# Fitting a nanobody to a strand and a helix

An exposed strand offers backbone hydrogen bonds, while a neighbouring helix mixes oily side chains with charges that are costly to remove from water. A binder faced both on this winged helix-turn-helix domain-containing protein from Campylobacter concisus.

Target sequence: MRKDDEVIYLGKKESQLLEILCKNSPHIVTYDEIDHRLYKNETLSQDRIRSLVREIRAKIPTICLKTVRGTGYKVE

Starting nanobody: QVQLVETGGGLVQPGGSLRLSCAASGFTLNILLIGWARQVPGKGLEWVSYINSGGTIIYQDSVKGRFTISRDNAKSTVYLQMNSLKPEDTAVYYCATLGINYPYYSAKYSWGQGTQVTVSS

The predicted pose of the binder on its target:
């Protein structure tokens, strides 16, 4: 880690998802709520959400982002 | 902008203890983690311990059992209690936060100016 590497660039949807999860921490945010807030009337696919979560975990490995199977996601 | 101020560094003998404090002020919305990193002479910057937004605490293996991080929710202050100090703990210790940098679609670390900890006979 170096101090000059202090900005981690995110996609728009990644940033939005992270904000939602952090504002609701430590409570679970359901798949349906994430779909509604991020993809309003565009998709119901959990695969898109899973891909965002995977990217966030890869970019910010220090984050405690948890999958709650069958329900949704939370930041602890 | 977040401002972080560290205090509590100093010179101590091996086996001794120090308590570092970090006071946070300024705009601190959407904080993902807060904690301590150190710059060891001749080496890079490494994480020592941090608390994520959900309250989970992480320690580097080399300090587990010797260092304890804690947070005072009322004062926006984070502490690092360092016990059983060793010469290899000698470093500049930085308080740091990671926060969401909306609307720039990024996360950003913010760092204090550092406090020197020296463990020497």
């Amino acid at each position: 880690m170096r101090k000059d590497d202090e900005v981690i660039y995110l996609g728009k949807k990644e940033s939005q998802l992270l904000e939602i999860l952090c504002k609701n921490s430590p409570h679970i945010v359901t798949y349906d709520e994430i779909d509604h807030r991020l993809y309003k009337n565009e998709t119901l696919s959990q695969d898109r959400i899973r891909s965002l979560v995977r990217e966030i975990r890869a970019k910010i490995p220090t984050i405690c982002l948890k999958t709650v199977r069958g329900t949704g996601y939370k930041v602890e | 902008q977040v401002q972080l101020v560290e205090t509590g560094g100093g010179l101590v003998q091996p086996g001794g203890s120090l308590r570092l404090s970090c006071a946070a002020s300024g705009f601190t919305l959407n904080i993902l983690l807060i904690g301590w990193a150190r710059q060891v002479p001749g080496k890079g910057l490494e994480w020592v311990s941090y608390i994520n937004s959900g309250g989970t605490i992480i320690y580097q293996d080399s300090v587990k059992g010797r260092f304890t991080i804690s947070r005072d929710n009322a004062k926006s202050t984070v502490y690092l209690q360092m016990n059983s100090l060793k010469p290899e703990d000698t470093a500049v210790y930085y308080c740091a936060t990671l926060g969401i940098n909306y609307p720039y679609y990024s996360a950003k670390y913010s760092w204090g100016q550092g406090t020197q900890v020296t463990v020497s006979s």

Every structure and outcome here was computed, not measured. Numbering is sequential along each chain, rather than by an antibody scheme.

Initially, the nanobody's CDR3 loop paired with the backbone of target Glu6, Ile8 and Leu10, CDR1 met target Leu18 and Cys22 on the helix, and CDR2 reached target Glu76. Each trial edited the best binder so far, called the baseline.

## 1. T56S + I100L

This variant was predicted to bind more avidly than the starting design and became the baseline. In CDR2, Ser56 hydrogen-bonded to the backbone of target Glu76, which threonine had only grazed, while binder Asn52 lost its bond there. In CDR3, Leu100 kept isoleucine's contacts with target Leu18 and Glu19. Either edit could have supplied the gain.

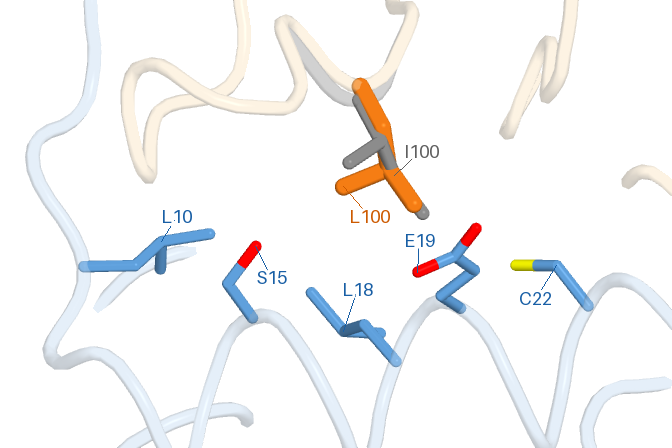
I100L beside target Leu18 and Glu19, with the old side chain gray, the new one orange and target residues blue. Dashes in these pictures mark polar contacts in a single prediction; the description keeps to bonds found in a majority of the models.

## 2. S56T + P103R

Carrying S56T + P103R, the binder matched the baseline in modelled strength, and neither edit was kept. The bond to target Glu76 passed back from binder position 56 to Asn52, perhaps an even trade. Neither proline nor arginine at CDR3 position 103 steadily touched the target.

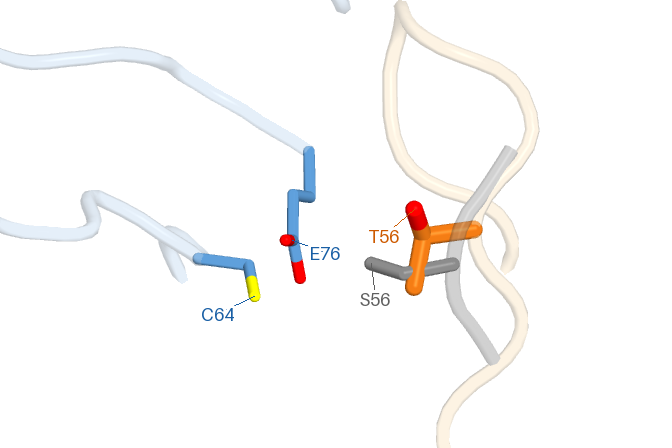
S56T near target Cys64 and Glu76.

## 3. S106I + Y109L

S106I + Y109L produced tighter predicted binding and joined the baseline. Ile106 offered target Tyr9 more hydrocarbon than serine had, plausibly suiting its aromatic ring. Leu109 retained the backbone bond to target Glu6 but lost tyrosine's contact with target Ile8. The binder also shifted, bringing its Asn30 into a hydrogen bond with target Glu19.

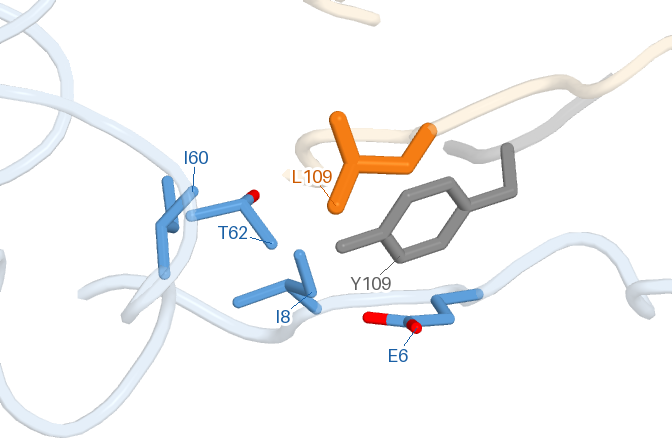
Y109L among target Glu6, Ile8, Ile60 and Thr62.

## 4. L100R + L109E

L100R + L109E was predicted to impair binding severely. The leucines had rested against target Glu19 and Glu6, respectively, and the variant could not be placed reliably. Repulsion between binder Glu109 and target Glu6 was one possible cause.

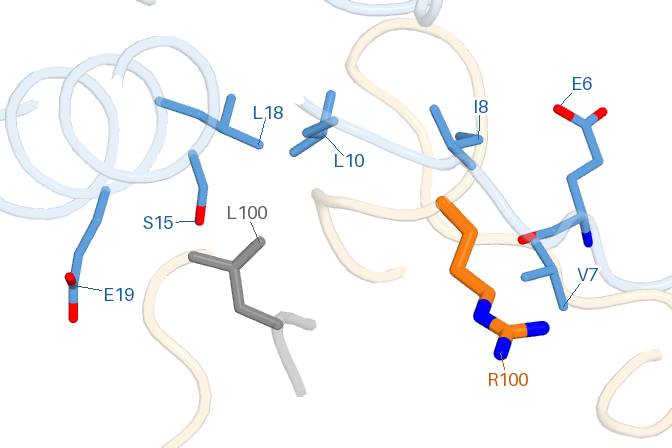
L100R laid onto the earlier design's pose, near target Ser15, Leu18 and Glu19.

## 5. Y50S + I106E

Computed affinity following Y50S + I106E turned out far lower, with no dependable bound structure. CDR2's Tyr50 had hydrogen-bonded to target Ser25 and Glu76, a reach serine probably lacked. Glu106 put a charge where isoleucine had met target Tyr9.

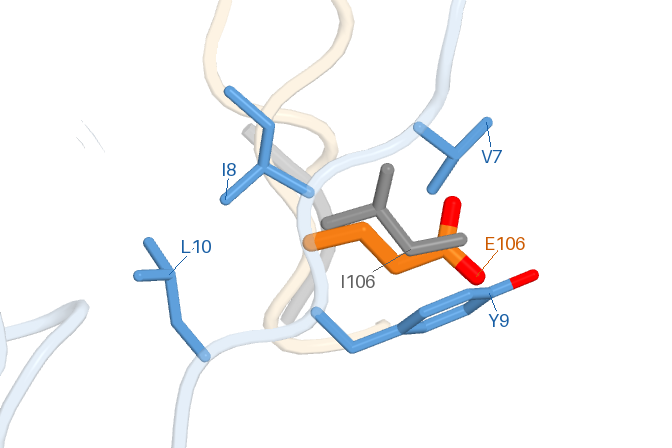
I106E beside target Val7, Ile8, Tyr9 and Leu10.

## 6. N52S + I58V + N101D

After N52S + I58V + N101D, the binder showed a predicted gain in affinity, and all three were kept. Ser52 gave up asparagine's bonds to the backbone of target Cys22, Lys23 and Ser25. Val58 still touched target Pro26 and Glu76 but no longer Ser25, and binder position 101 remained without a steady partner. Although binder Leu100 gained contact with target Ser15, the contacts did not readily explain the improvement.

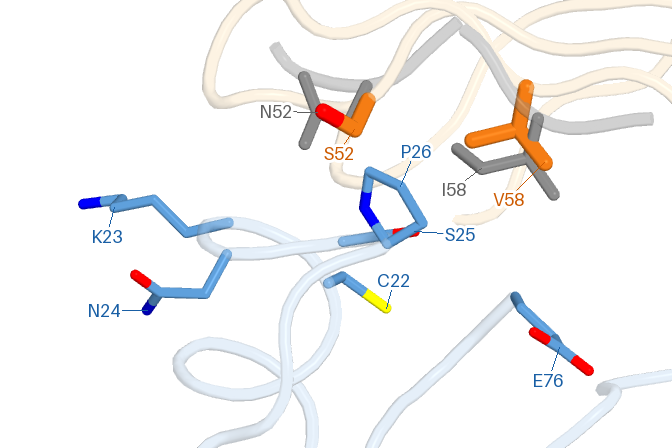
I58V and N52S near target Cys22, Ser25, Pro26 and Glu76.

## 7. S52Q + S53Q + I106L

The S52Q + S53Q + I106L variant was expected to bind far less avidly than the baseline. Where the serines had made glancing contact, Gln52 bonded to the backbone of target Cys64 and Glu76, and Gln53 met target Cys22. Leu106 touched target Val7 as well as Tyr9. However, binder Tyr50 lost its bond to target Ser25 and CDR1 lost helix contacts, possibly outweighing these additions.

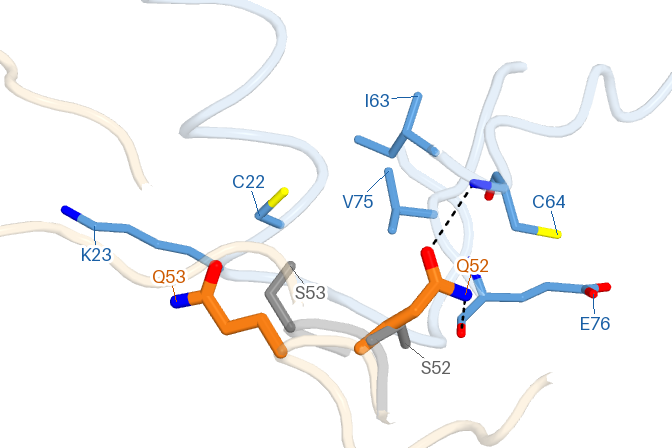
S52Q and S53Q near target Cys22, Cys64 and Glu76, with the old binder laid onto the new pose.

## 8. S56V + L100K + Y102K

With S56V + L100K + Y102K, the modelled interaction was much weaker. Lys100 formed a salt bridge with target Glu19, but Lys102 lost tyrosine's hydrogen bond to that residue. Val56, lacking a hydroxyl, traded a bond to target Ser25 for contact with target Pro26. Partly burying Lys100 may have cost more than its salt bridge repaid.

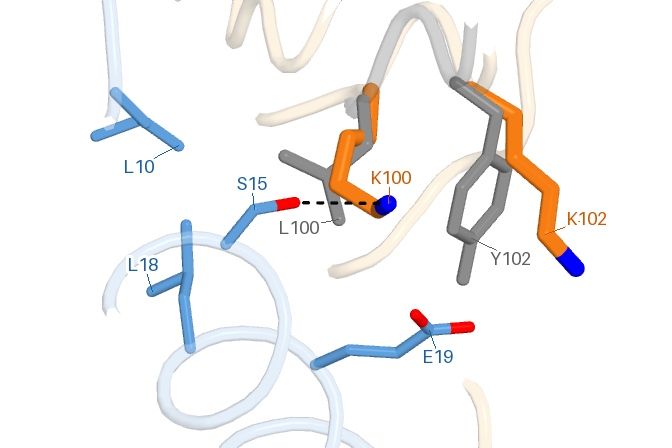
L100K and Y102K near target Ser15, Leu18 and Glu19.

## 9. L32W + L109H

L32W + L109H produced far looser predicted binding and no trustworthy pose. Leu32 had nestled against target Leu18, Glu19 and Cys22, where tryptophan may have been too bulky. Histidine also brought polarity where Leu109 had touched target Glu6 and Ile8.

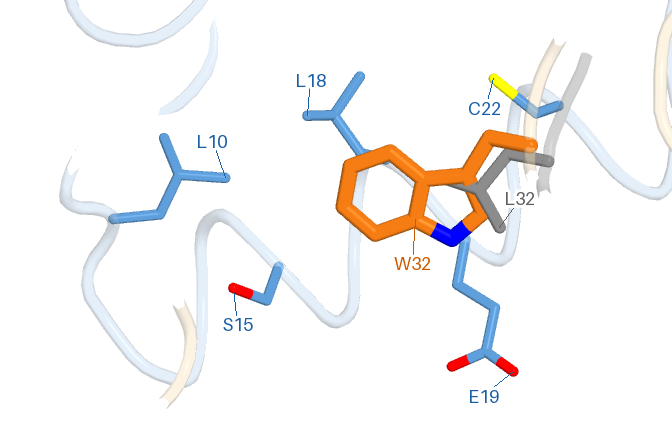
L32W beside target Leu18, Glu19 and Cys22.

## 10. V58Q + I106V

V58Q + I106V greatly impaired computed binding. Gln58 exchanged target Pro26 for Cys64, while Val106 kept target Tyr9 and added Val7. Binder Tyr50 lost its bond to target Ser25, and binder Leu98 left target Leu18, suggesting that the damage spread beyond the edited sites.

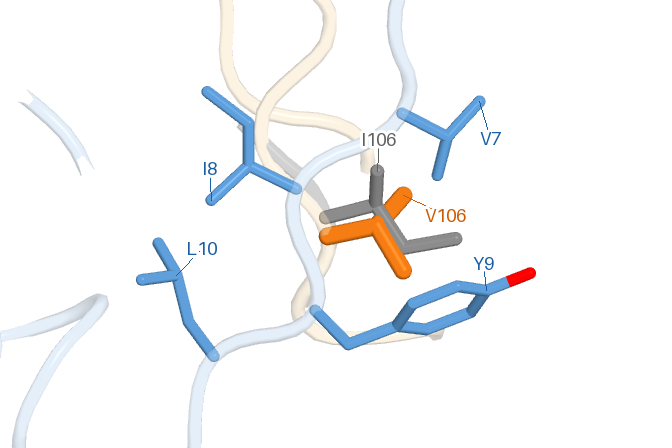
I106V beside target Val7 and Tyr9.

## 11. S52I + S53D + K108Q

Predicted affinity following S52I + S53D + K108Q came out much lower. Ile52 pressed more closely than serine against target Cys22 and Ser25, and Asp53 formed a salt bridge with target Lys23. Gln108 lost lysine's contact with target Val7. Binder Tyr50 left both target Ser25 and Glu76, perhaps displaced by its larger neighbour.

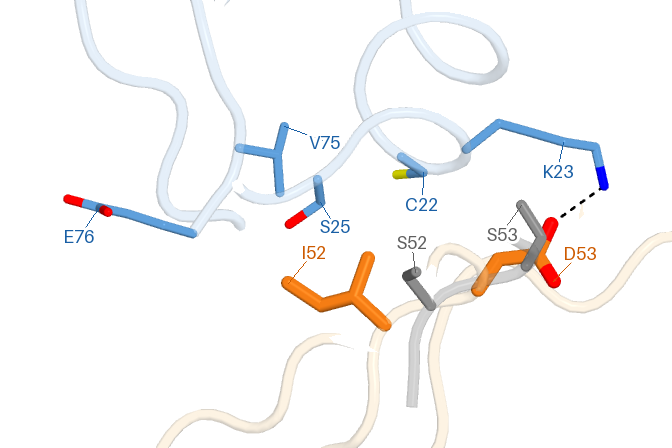
S52I and S53D near target Cys22, Lys23, Ser25 and Glu76.

## 12. Y102S + K108I

After Y102S + K108I, the binder gained predicted affinity and became the baseline. Ser102 surrendered tyrosine's bond to target Glu19, and Ile108 left target Val7, only brushing Glu6. Any benefit may have been indirect: framework Trp47 bonded to the backbone of target Thr62, and binder Tyr105 settled against target Leu10.

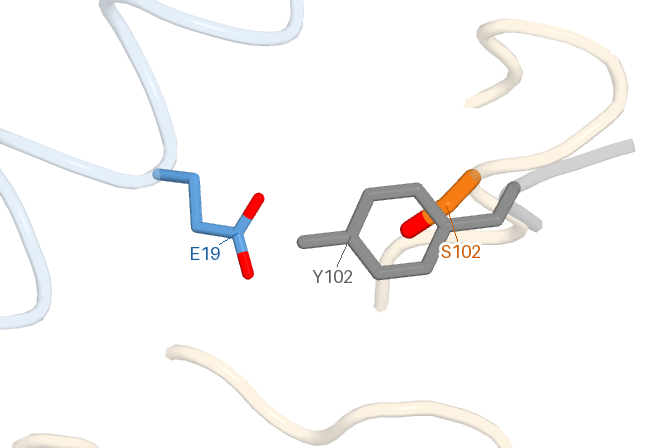
Y102S near target Glu19.

## 13. Y105A + A107F + L109T

This variant was predicted to bind far less avidly, and its placement was uncertain. All three original residues had paired with the target strand through their backbones. Ala105 removed a ring that had covered target Leu10, Gly11, Lys12 and Ser15, while Phe107 may have crowded target Ile8.

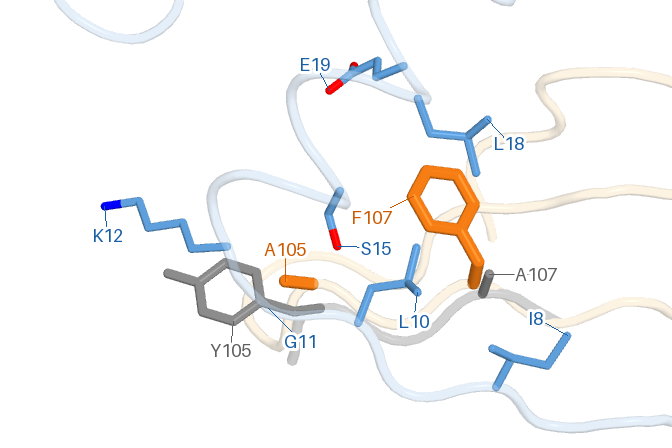
Y105A and A107F near target Ile8, Leu10, Lys12 and Ser15.

## 14. L32V + Y50H + S110R

Carrying L32V + Y50H + S110R, the binder formed a much weaker modelled interaction. Arg110 made a salt bridge with target Asp5, which serine had scarcely reached. But the pose shifted, the shorter Val32 lost target Leu18 and Glu19, and His50 met target Thr62 instead of Ser25 and Glu76.

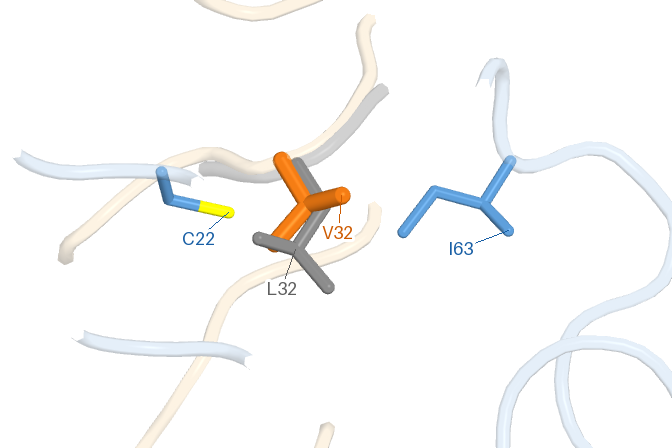
L32V near target Cys22 and Ile63, with the old binder laid onto the new pose.

## 15. S52N + I57L + I106S

S52N + I57L + I106S gave looser predicted binding than the baseline. Asn52 recovered its bonds to the backbone of target Cys22, Lys23 and Ser25, and binder position 57 still had no steady contact. Ser106 only skimmed target Tyr9, consistent with isoleucine's larger surface being useful, though no edit was isolated.

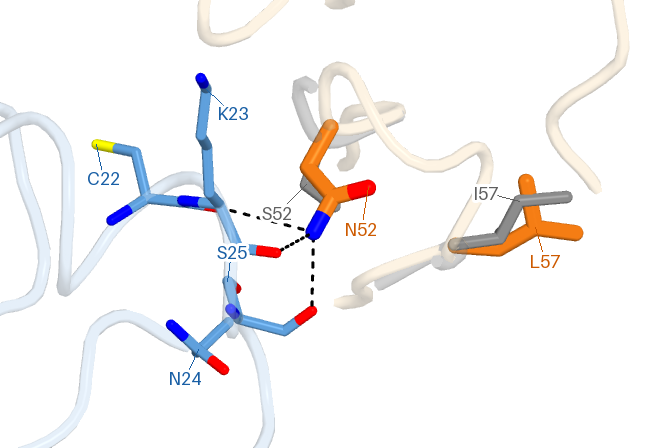
S52N and I57L with target Cys22, Lys23, Asn24 and Ser25.

## 16. L32V + L33V

L32V + L33V was expected to impair binding sharply. Val32 kept target Cys22 but lost Leu18 and Glu19, while Val33 lost its hold on target Cys22. The pose shifted, suggesting that leucine's reach had helped seat CDR1 on the helix.

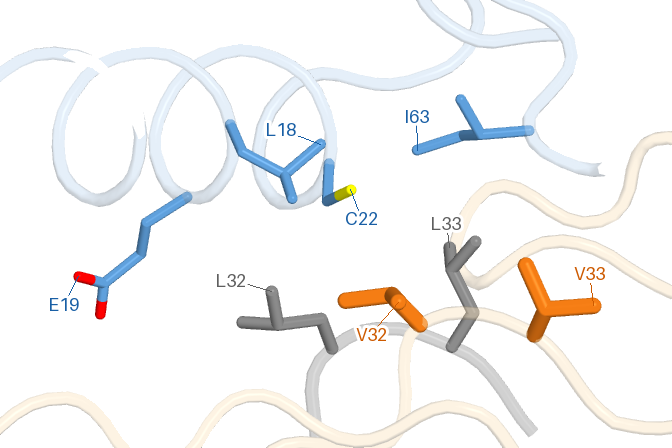
L32V and L33V near target Leu18, Glu19, Cys22 and Ile63.

## 17. Y105E + A107L

Computed affinity following Y105E + A107L was far lower. Both backbone bonds survived, but Glu105 lost the broad contact that tyrosine had made around target Lys12. The side chain of Leu107 met target Leu10, Leu18 and Ile60 instead of Ile8. Strand pairing alone appeared insufficient.

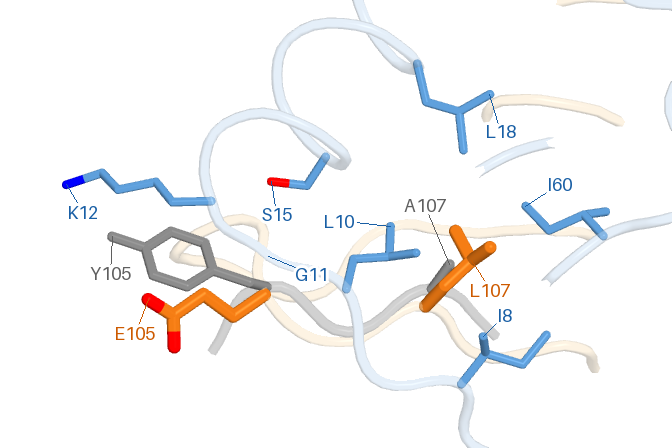
Y105E and A107L among target Ile8, Leu10, Lys12 and Leu18.

## 18. L98I + Y105V

After L98I + Y105V, the binder showed a large predicted loss in affinity. Ile98 no longer reached target Leu18. Val105 retained its backbone bond and touched target Gly11 and Lys12, but no longer lay against Leu10 or Ser15. Either loss of coverage could have mattered.

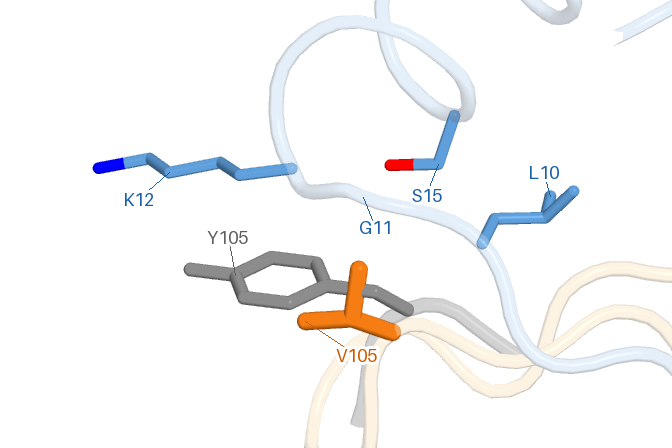
Y105V beside target Leu10, Gly11, Lys12 and Ser15.

## What this target wants from a binder

The best design came from trial 12 and carried N52S + T56S + I58V + I100L + N101D + Y102S + S106I + K108I + Y109L. It was predicted to bind far better than the start, with moderate confidence in its interface.

Final sequence: QVQLVETGGGLVQPGGSLRLSCAASGFTLNILLIGWARQVPGKGLEWVSYISSGGSIVYQDSVKGRFTISRDNAKSTVYLQMNSLKPEDTAVYYCATLGLDSPYYIAILSWGQGTQVTVSS

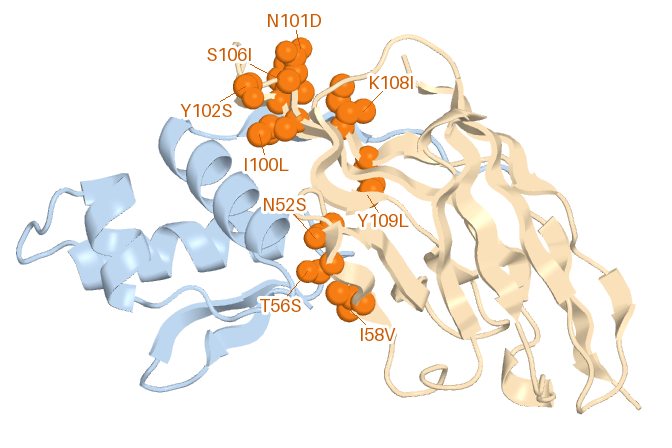
The final complex, with the target pale blue, the binder pale orange and side chains that differ from the start as orange spheres.

The predictions favored backbone pairing of binder positions 105, 107 and 109 with target Leu10, Ile8 and Glu6. The preferred side chains were a broad aromatic Tyr105, a hydrophobic Ile106 against target Tyr9, a small Ala107 and a nonpolar Leu109. Against the target helix, they favored leucines at binder positions 32, 33, 98 and 100. In CDR2, they favored Tyr50 bonded to target Ser25, with compact residues at 52, 56 and 58.

Most of these preferences were inferred from combined edits. Together, they argued against shortening the CDR1 leucines, removing the ring at binder position 105, enlarging position 52, or placing charges at 100, 105, 106 and 109. A new salt bridge did not rescue predicted binding in any variant that gave up established contacts along the way.